# Reshaping a helical minibinder against a Dysgonomonas DUF4468 protein

The starting design is a 68-residue helical minibinder that rests its second and third helices on a DUF4468 domain-containing protein from Dysgonomonas.

Target: MKKLTILILLVTASIASKSQSDLPYKALSAFSNDTTAFLRYNFKTRADCYKGKKVADVLKDLQLTPKMFISEPSTRVNKYAGICIYVSNTTMLDILQYPGRKTQSIYIYWPDLMDDTEKTKLRRTYDNGGAWIQQYYDFFKNMIVGEVKY

Starting binder: MSEKQKERFEALKRRLKKVAPYYPPEEGEKALQAMEKIENNGELTDEVLEKIRKVVNYLEEQVDEKEE

This is the structural model for those sequences.
Amino acid sequence: MKKLTILILLVTASIASKSQSDLPYKALSAFSNDTTAFLRYNFKTRADCYKGKKVADVLKDLQLTPKMFISEPSTRVNKYAGICIYVSNTTMLDILQYPGRKTQSIYIYWPDLMDDTEKTKLRRTYDNGGAWIQQYYDFFKNMIVGEVKY
Amino acid sequence: MSEKQKERFEALKRRLKKVAPYYPPEEGEKALQAMEKIENNGELTDEVLEKIRKVVNYLEEQVDEKEE
């Protein structure tokens, strides 16, 4: 019993330690261009691979052009939890008009809530309806990923 | 639809009405019409409320319409 219990624990720990963080990236072509399956595998099933990485590492693997982002809010004043990046043509008005519509998007959450002052300043300076622009990529690219969700 | 969900929705609609005049009239009217359709269709879930909240937050952020 003691030896079997130790063996089971060692095998279980090994499997757990190599689970989602070891899953290989699969390109969109591996899903026959099924964007939903591509996004679900890489950014839900395989999401743990991005913990502690940079936003640029997530976007490098995305293969779909970011179209828009919206901030993920928090309950803390002047803090935000992350961003939601849309890869389909989705406007802020579309979200209100079709709130039940399944959208093609990924969530990137920070390890800890982040101050939103500089993000807000950037938004007021360059924003056009939330549209994704190079200035947003440059702003986020080196930020550390806490969690990716789909 | 719970009473709490309805109260959250009405609060969000009031916030949208406050911020809408800072945007082109056509866009503001479309946004308010979308809110009315959500209310009339009775599909007011926590997921929908959160989506509305994120959009209203975005719109308010752009205009610096903070009290005090």
């Amino acid at each position: 019993m003691k030896k079997l219990t130790i063996l089971i624990l060692l095998v279980t720990a090994s499997i757990a330690s190599k689970s989602q963080s070891d899953l290989p990236y699969k390109a969109l072509s591996a899903f026959s261009n099924d964007t939903t399956a591509f996004l679900r595998y890489n950014f839900k099933t395989r999401a743990d691979c991005y913990k502690g990485k940079k936003v640029a590492d997530v976007l490098k693997d995305l293969q779909l052009t970011p179209k828009m982002f919206i901030s993920e809010p928090s309950t803390r004043v002047n803090k935000y939890a992350g961003i939601c990046i849309y890869v389909s043509n989705t406007t802020m008005l579309d979200i209100l008009q079709y709130p039940g519509r399944k959208t093609q998007s990924i969530y990137i959450y920070w390890p800890d809530l982040m101050d939103d002052t500089e993000k807000t300043k950037l938004r007021r300076t360059y924003d056009n309806g939330g549209a994704w622009i190079q200035q947003y990529y440059d702003f986020f690219k080196n930020m550390i990923v806490g969690e990716v969700k789909y | 639809m719970s009473e709490k969900q309805k109260e959250r929705f009405e609060a969000l609609k009031r916030r949208l009405k406050k911020v809408a005049p800072y945007y082109p009239p056509e866009e503001g009217e479309k946004a308010l019409q979308a809110m009315e359709k959500i209310e009339n269709n009775g599909e007011l879930t926590d997921e929908v409320l959160e989506k509305i909240r994120k959009v209203v937050n975005y719109l308010e952020e752009q205009v610096d319409e903070k009290e005090e």

Binder Lys30, Ala34, Ile38, Val48, Lys51, Ile52 and Val55 cover a largely nonpolar target patch running from Met92 to Pro99. Binder Lys54 pairs with target Glu72, while binder Tyr58, Glu61 and Gln62 reach the charged region around target Arg123. The structures and binding effects described here are plausible, but all are computed rather than measured.

## Leu55, Phe58 and Lys61

The variant with leucine in place of Val55, phenylalanine in place of Tyr58 and lysine in place of Glu61 has far lower predicted affinity than the start. No reliable pose emerges. Phenylalanine lacks the hydroxyl for bonding to target Asp127, and lysine turns an attraction to target Lys119 into likely repulsion.

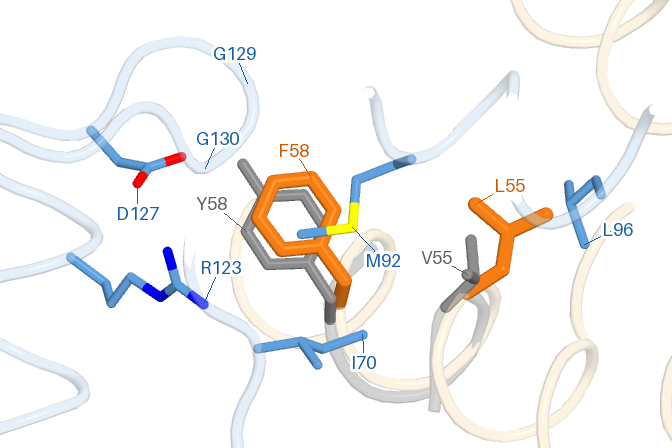
Phe58 and Leu55 overlaid on the earlier pose near target Met92, Leu96 and Asp127, with old side chains gray, new ones orange and target residues blue. The close-ups each come from a single predicted structure, whose polar contacts are dashed; the text counts only contacts that most of the models share.

## Ile34 and Arg57

The binder with isoleucine in place of Ala34 and arginine in place of Asn57 is expected to bind far less avidly than the start. Its placement is uncertain. Alanine fits against target Leu96 and Gln97, where a branched side chain may be crowded; the original asparagine only grazes target Pro73.

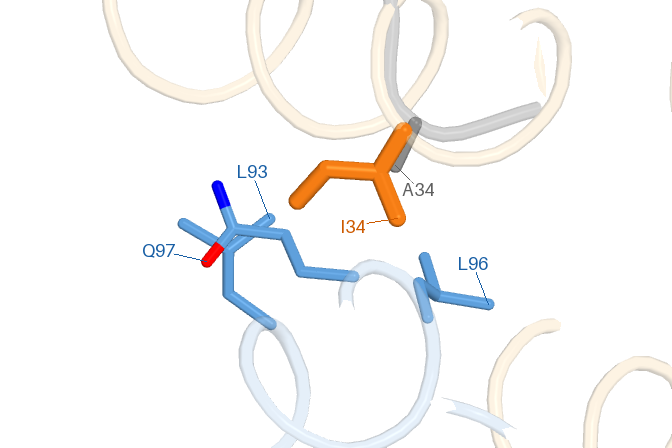
Ile34 overlaid on the earlier pose beside target Leu93, Leu96 and Gln97.

## Ile48, Gln53 and Trp61

With isoleucine in place of Val48, glutamine in place of Arg53 and tryptophan in place of Glu61, the binder is predicted to bind much less strongly. The original residues touch target Pro99, Pro73 and Lys119, respectively. Tryptophan cannot keep the salt bridge, but without a dependable pose the cause stays open.

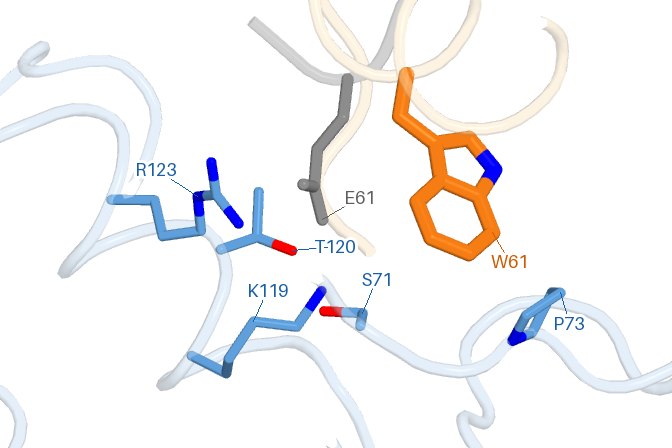
Trp61 with target Lys119, Thr120 and Arg123.

## Trp38, Ser61 and Val62

The thing to know about tryptophan in place of Ile38, serine in place of Glu61 and valine in place of Gln62 is that together they greatly weaken the modelled interaction. Docking is unresolved. Tryptophan may crowd target Pro99, and valine's side chain cannot reproduce glutamine's hydrogen bond to the backbone of target Arg123.

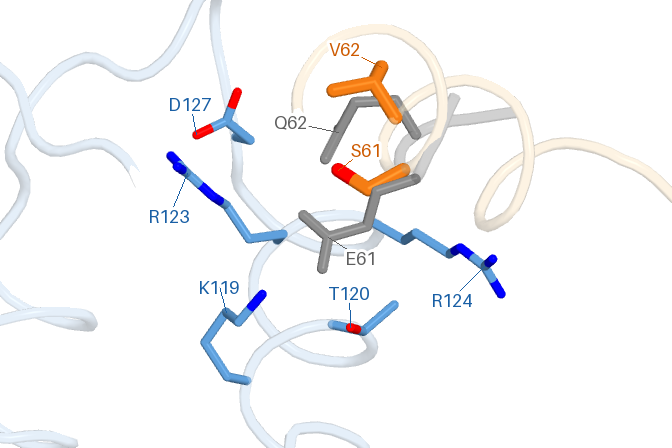
Ser61 and Val62 overlaid on the earlier pose near target Lys119 and Arg123.

## Asp34, Leu51 and Arg66

Introducing aspartate in place of Ala34, leucine in place of Lys51 and arginine in place of Lys66 sharply decreases predicted affinity. No trustworthy pose results. Aspartate would put charge against target Leu96, and leucine lacks the amine for bonding to the backbone of target Pro99. The replaced Lys66 has no steady partner.

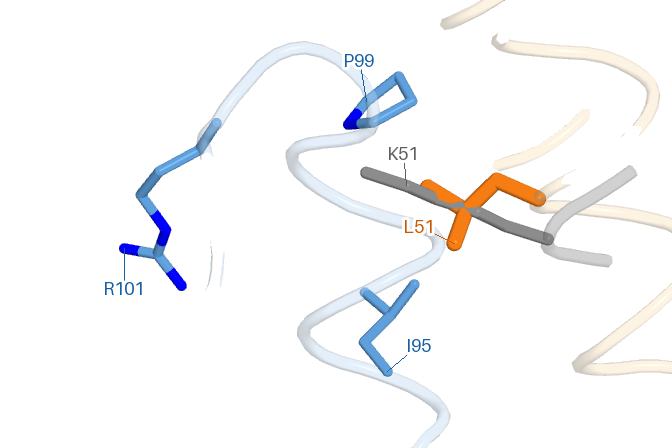
Leu51 with target Ile95, Pro99 and Arg101.

## Phe31 and Asn61

The variant with phenylalanine in place of Ala31 and asparagine in place of Glu61 has far higher predicted affinity than the start. Where alanine hardly reaches the target, the ring packs against its Met92, Leu93 and Leu96, plausibly filling a hydrophobic gap. Asparagine gives up the salt bridge to target Lys119 but also escapes the like charge of target Asp116. Both substitutions carry forward.

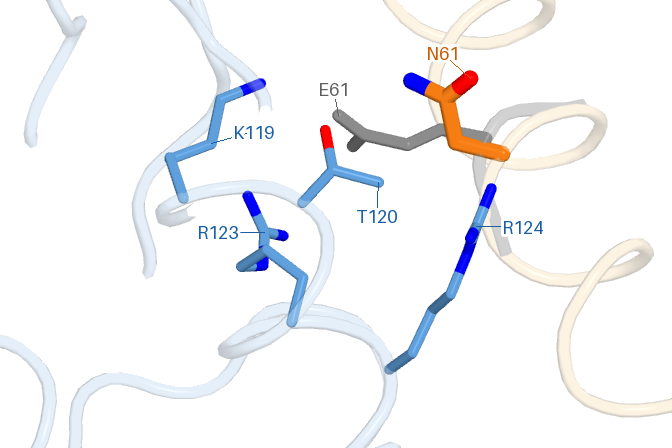
Asn61 with target Lys119, Thr120 and Arg124.

## Ile35, Glu61 and Val65

The binder with isoleucine in place of Met35, glutamate in place of Asn61 and valine in place of Glu65 is expected to bind more avidly than the best design so far. Glutamate recovers its bridge to target Lys119, and binder Val63 gains a backbone hydrogen bond to target Arg124. Neither Ile35 nor Val65 makes steady contact. All three stay, and glutamate's return suggests that Phe31 drives the previous gain.

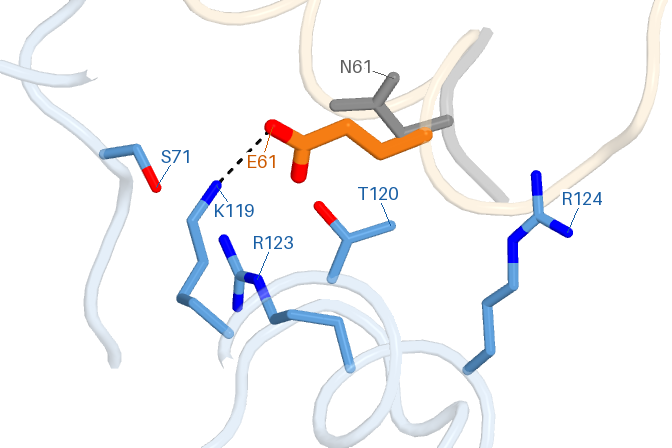
Glu61 with target Lys119, Thr120 and Arg123.

## Asp58 and Ile62

With aspartate in place of Tyr58 and isoleucine in place of Gln62, the binder is predicted to bind much less strongly. Aspartate bonds to target Ser71 and Arg123 but abandons the ring's packing on target Met92, while isoleucine forfeits hydrogen bonds to target Arg123 and Asp127. The new polar contacts apparently cannot compensate.

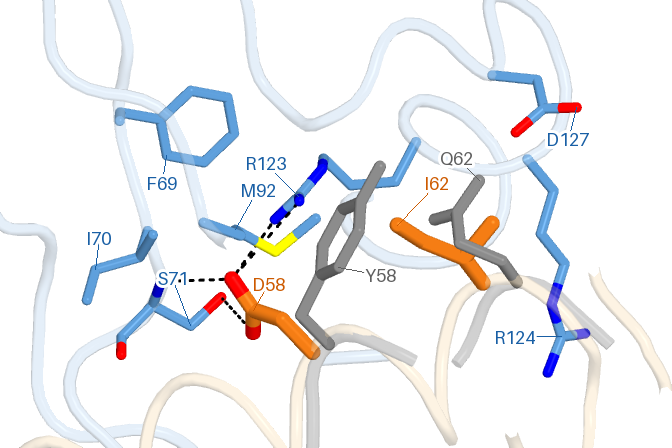
Asp58 and Ile62 with target Ser71, Met92 and Arg123.

## Met31 and Glu53

Methionine in place of Phe31 and glutamate in place of Arg53 together weaken the modelled interaction. Methionine touches target Leu96 instead of Met92 and Leu93, perhaps covering the patch less well than a ring. Glutamate loses arginine's contacts with target Pro73 and Ser74.

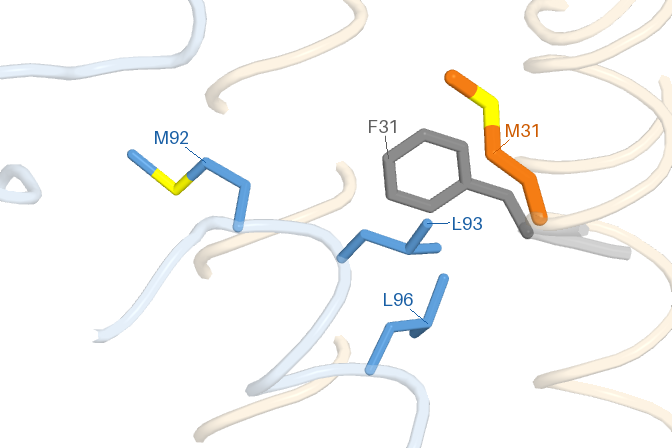
Met31 with target Met92, Leu93 and Leu96.

## Ile50, Gln58 and Met62

Introducing isoleucine in place of Glu50, glutamine in place of Tyr58 and methionine in place of Gln62 decreases predicted affinity. Isoleucine finds no steady partner. The other newcomers both pack on target Met92 and Arg123, but bonds to target Gly129 and Asp127 disappear. Again, the aromatic ring and neighboring polar side chain seem the better pair.

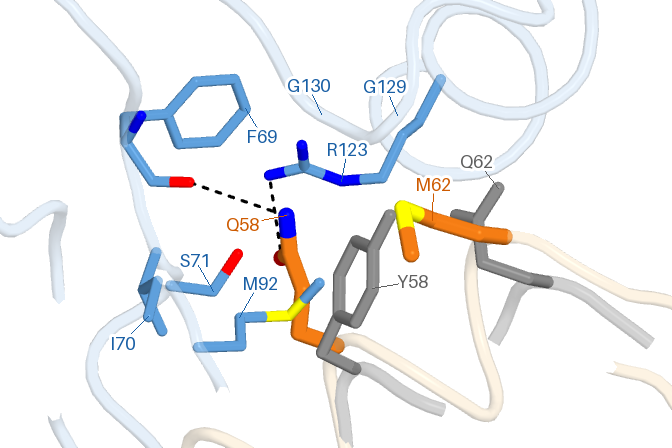
Gln58 and Met62 with target Phe69, Met92 and Arg123.

## Tyr51, Tyr53 and Asp61

The variant with tyrosine in place of both Lys51 and Arg53, and aspartate in place of Glu61, has far lower predicted affinity than the best design so far. It has no convincing pose. Rigid rings may miss the backbone bonds to target Pro99 and Ser74, and the shorter acid may fall short of target Lys119.

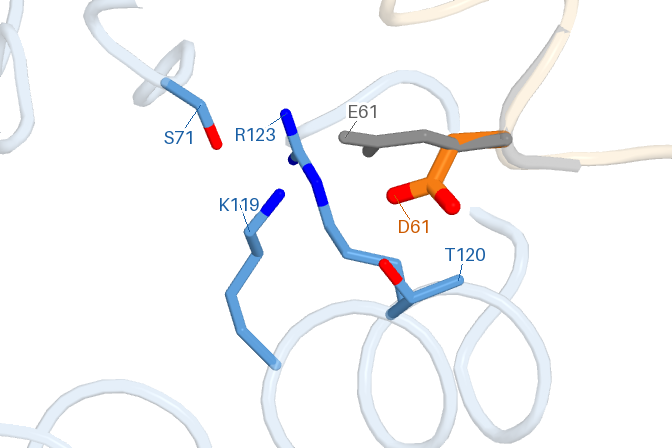
Asp61 overlaid on the earlier pose near target Lys119 and Arg123.

## Glu62, Ala63 and Tyr64

The binder with glutamate in place of Gln62, alanine in place of Val63 and tyrosine in place of Asp64 is expected to bind about as avidly as the best design so far. The pose shifts. Glutamate forms a salt bridge with target Arg123, tyrosine trades one with target Arg124 for packing on target Thr120, and alanine loses contact. These exchanges seem to cancel, and none is kept.

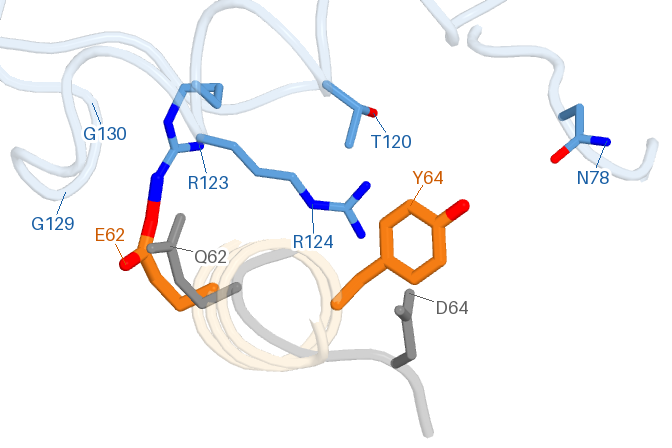
Glu62 and Tyr64 near target Thr120, Arg123 and Arg124, with the old binder overlaid on the new pose.

## Pro34 and Tyr64

With proline in place of Ala34 and tyrosine in place of Asp64, the binder is predicted to bind less strongly. Proline still touches target Leu96 and Gln97 but may strain its helix, and binder Phe31 loses target Met92. Tyrosine again gives up the bridge to target Arg124.

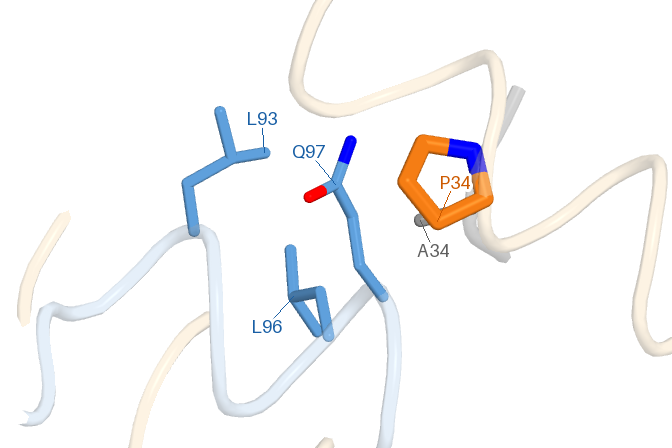
Pro34 with target Leu93, Leu96 and Gln97.

## Phe8, Leu54 and Lys64

Phenylalanine in place of Arg8, leucine in place of Lys54 and lysine in place of Asp64 together strengthen the modelled interaction. The pose shifts, with leucine against target Ile70 and Cys84, a nonpolar spot that plausibly suits it. Binder Arg53 takes over the bridge to target Glu72. Lys64 bonds to target Asn78 and pairs with target Asp116, replacing aspartate's bridge to target Arg124. Phe8 makes no steady contact. All three carry forward, their shares unresolved.

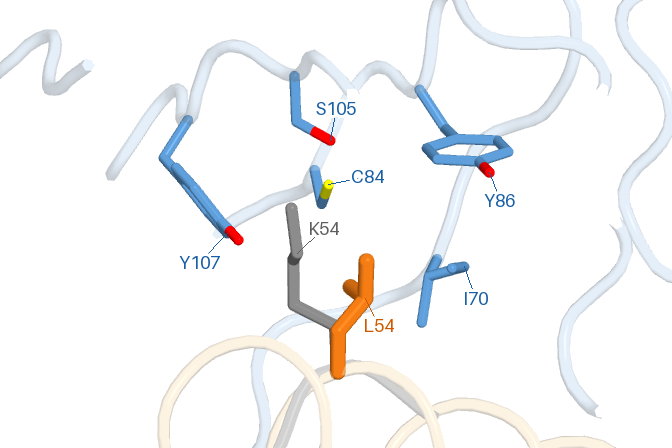
Leu54 near target Ile70 and Cys84, with the old binder overlaid on the new pose.

## Ile31, Gln52 and Glu65

Introducing isoleucine in place of Phe31, glutamine in place of Ile52 and glutamate in place of Val65 sharply decreases predicted affinity. Isoleucine loses target Met92 and only brushes target Leu93, glutamine brings polarity against target Leu96, and the pose moves. Glutamate's new bridge to target Arg124 apparently cannot offset the disturbed hydrophobic patch.

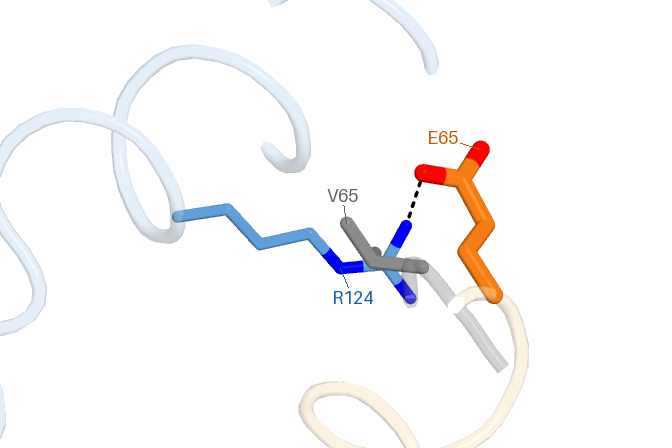
Glu65 near target Arg124, with the old binder overlaid on the new pose.

## Gln53 and Leu65

The variant with glutamine in place of Arg53 and leucine in place of Val65 has lower predicted affinity than the best design so far. Leucine keeps the contacts valine now makes with target Arg123 and Arg124. Glutamine packs on target Pro73 but loses the bridge to target Glu72, the likelier cost.

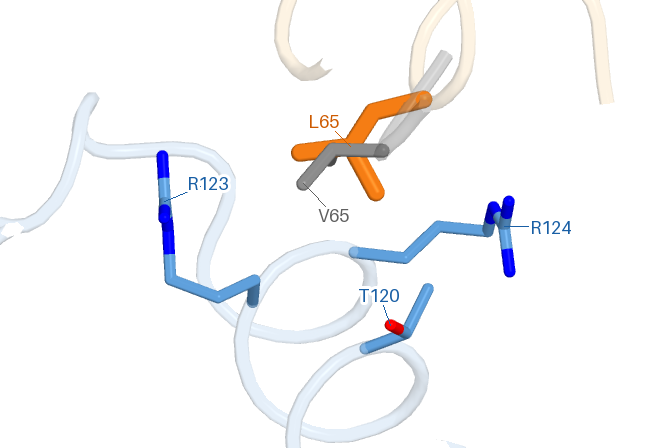
Leu65 with target Thr120, Arg123 and Arg124.

## What this target wants

The best design overall carries Phe8, Phe31, Ile35, Leu54, Lys64 and Val65. It has a confidently modelled interface and far higher predicted affinity than the start.

Final binder: MSEKQKEFFEALKRRLKKVAPYYPPEEGEKFLQAIEKIENNGELTDEVLEKIRLVVNYLEEQVKVKEE

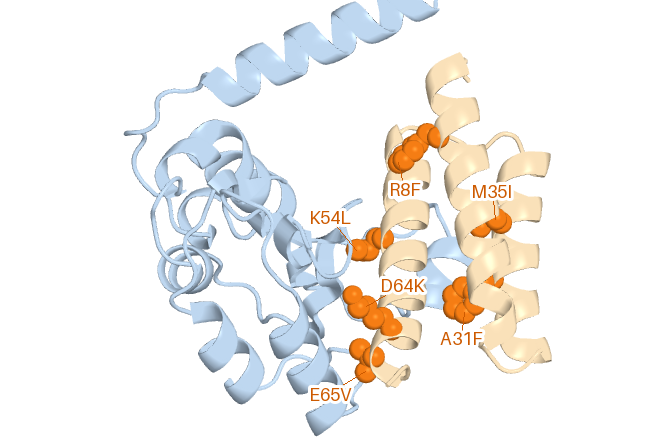
The final complex, with the target pale blue, the binder pale orange and side chains that differ from the start as orange spheres.

The predictions favor nonpolar cover for the target's Met92, Leu93, Ile95 and Leu96: an aromatic ring at binder position 31, a small alanine at 34 and aliphatic side chains at 38, 52 and 55. Binder Leu54 and Tyr58 extend that cover onto target Ile70.

Around this core, they favor long polar and charged binder side chains: Lys51 for the backbone of target Pro99 and Arg101, Arg53 for target Glu72, Glu61 for target Lys119 and Arg123, Gln62 for target Arg123, and Lys64 for target Asp116.

They disfavor removing the rings at binder positions 31 and 58, putting bulk, charge or proline at 34, and losing the positive side chains at 51 and 53. Because substitutions come in groups, each preference remains an inference.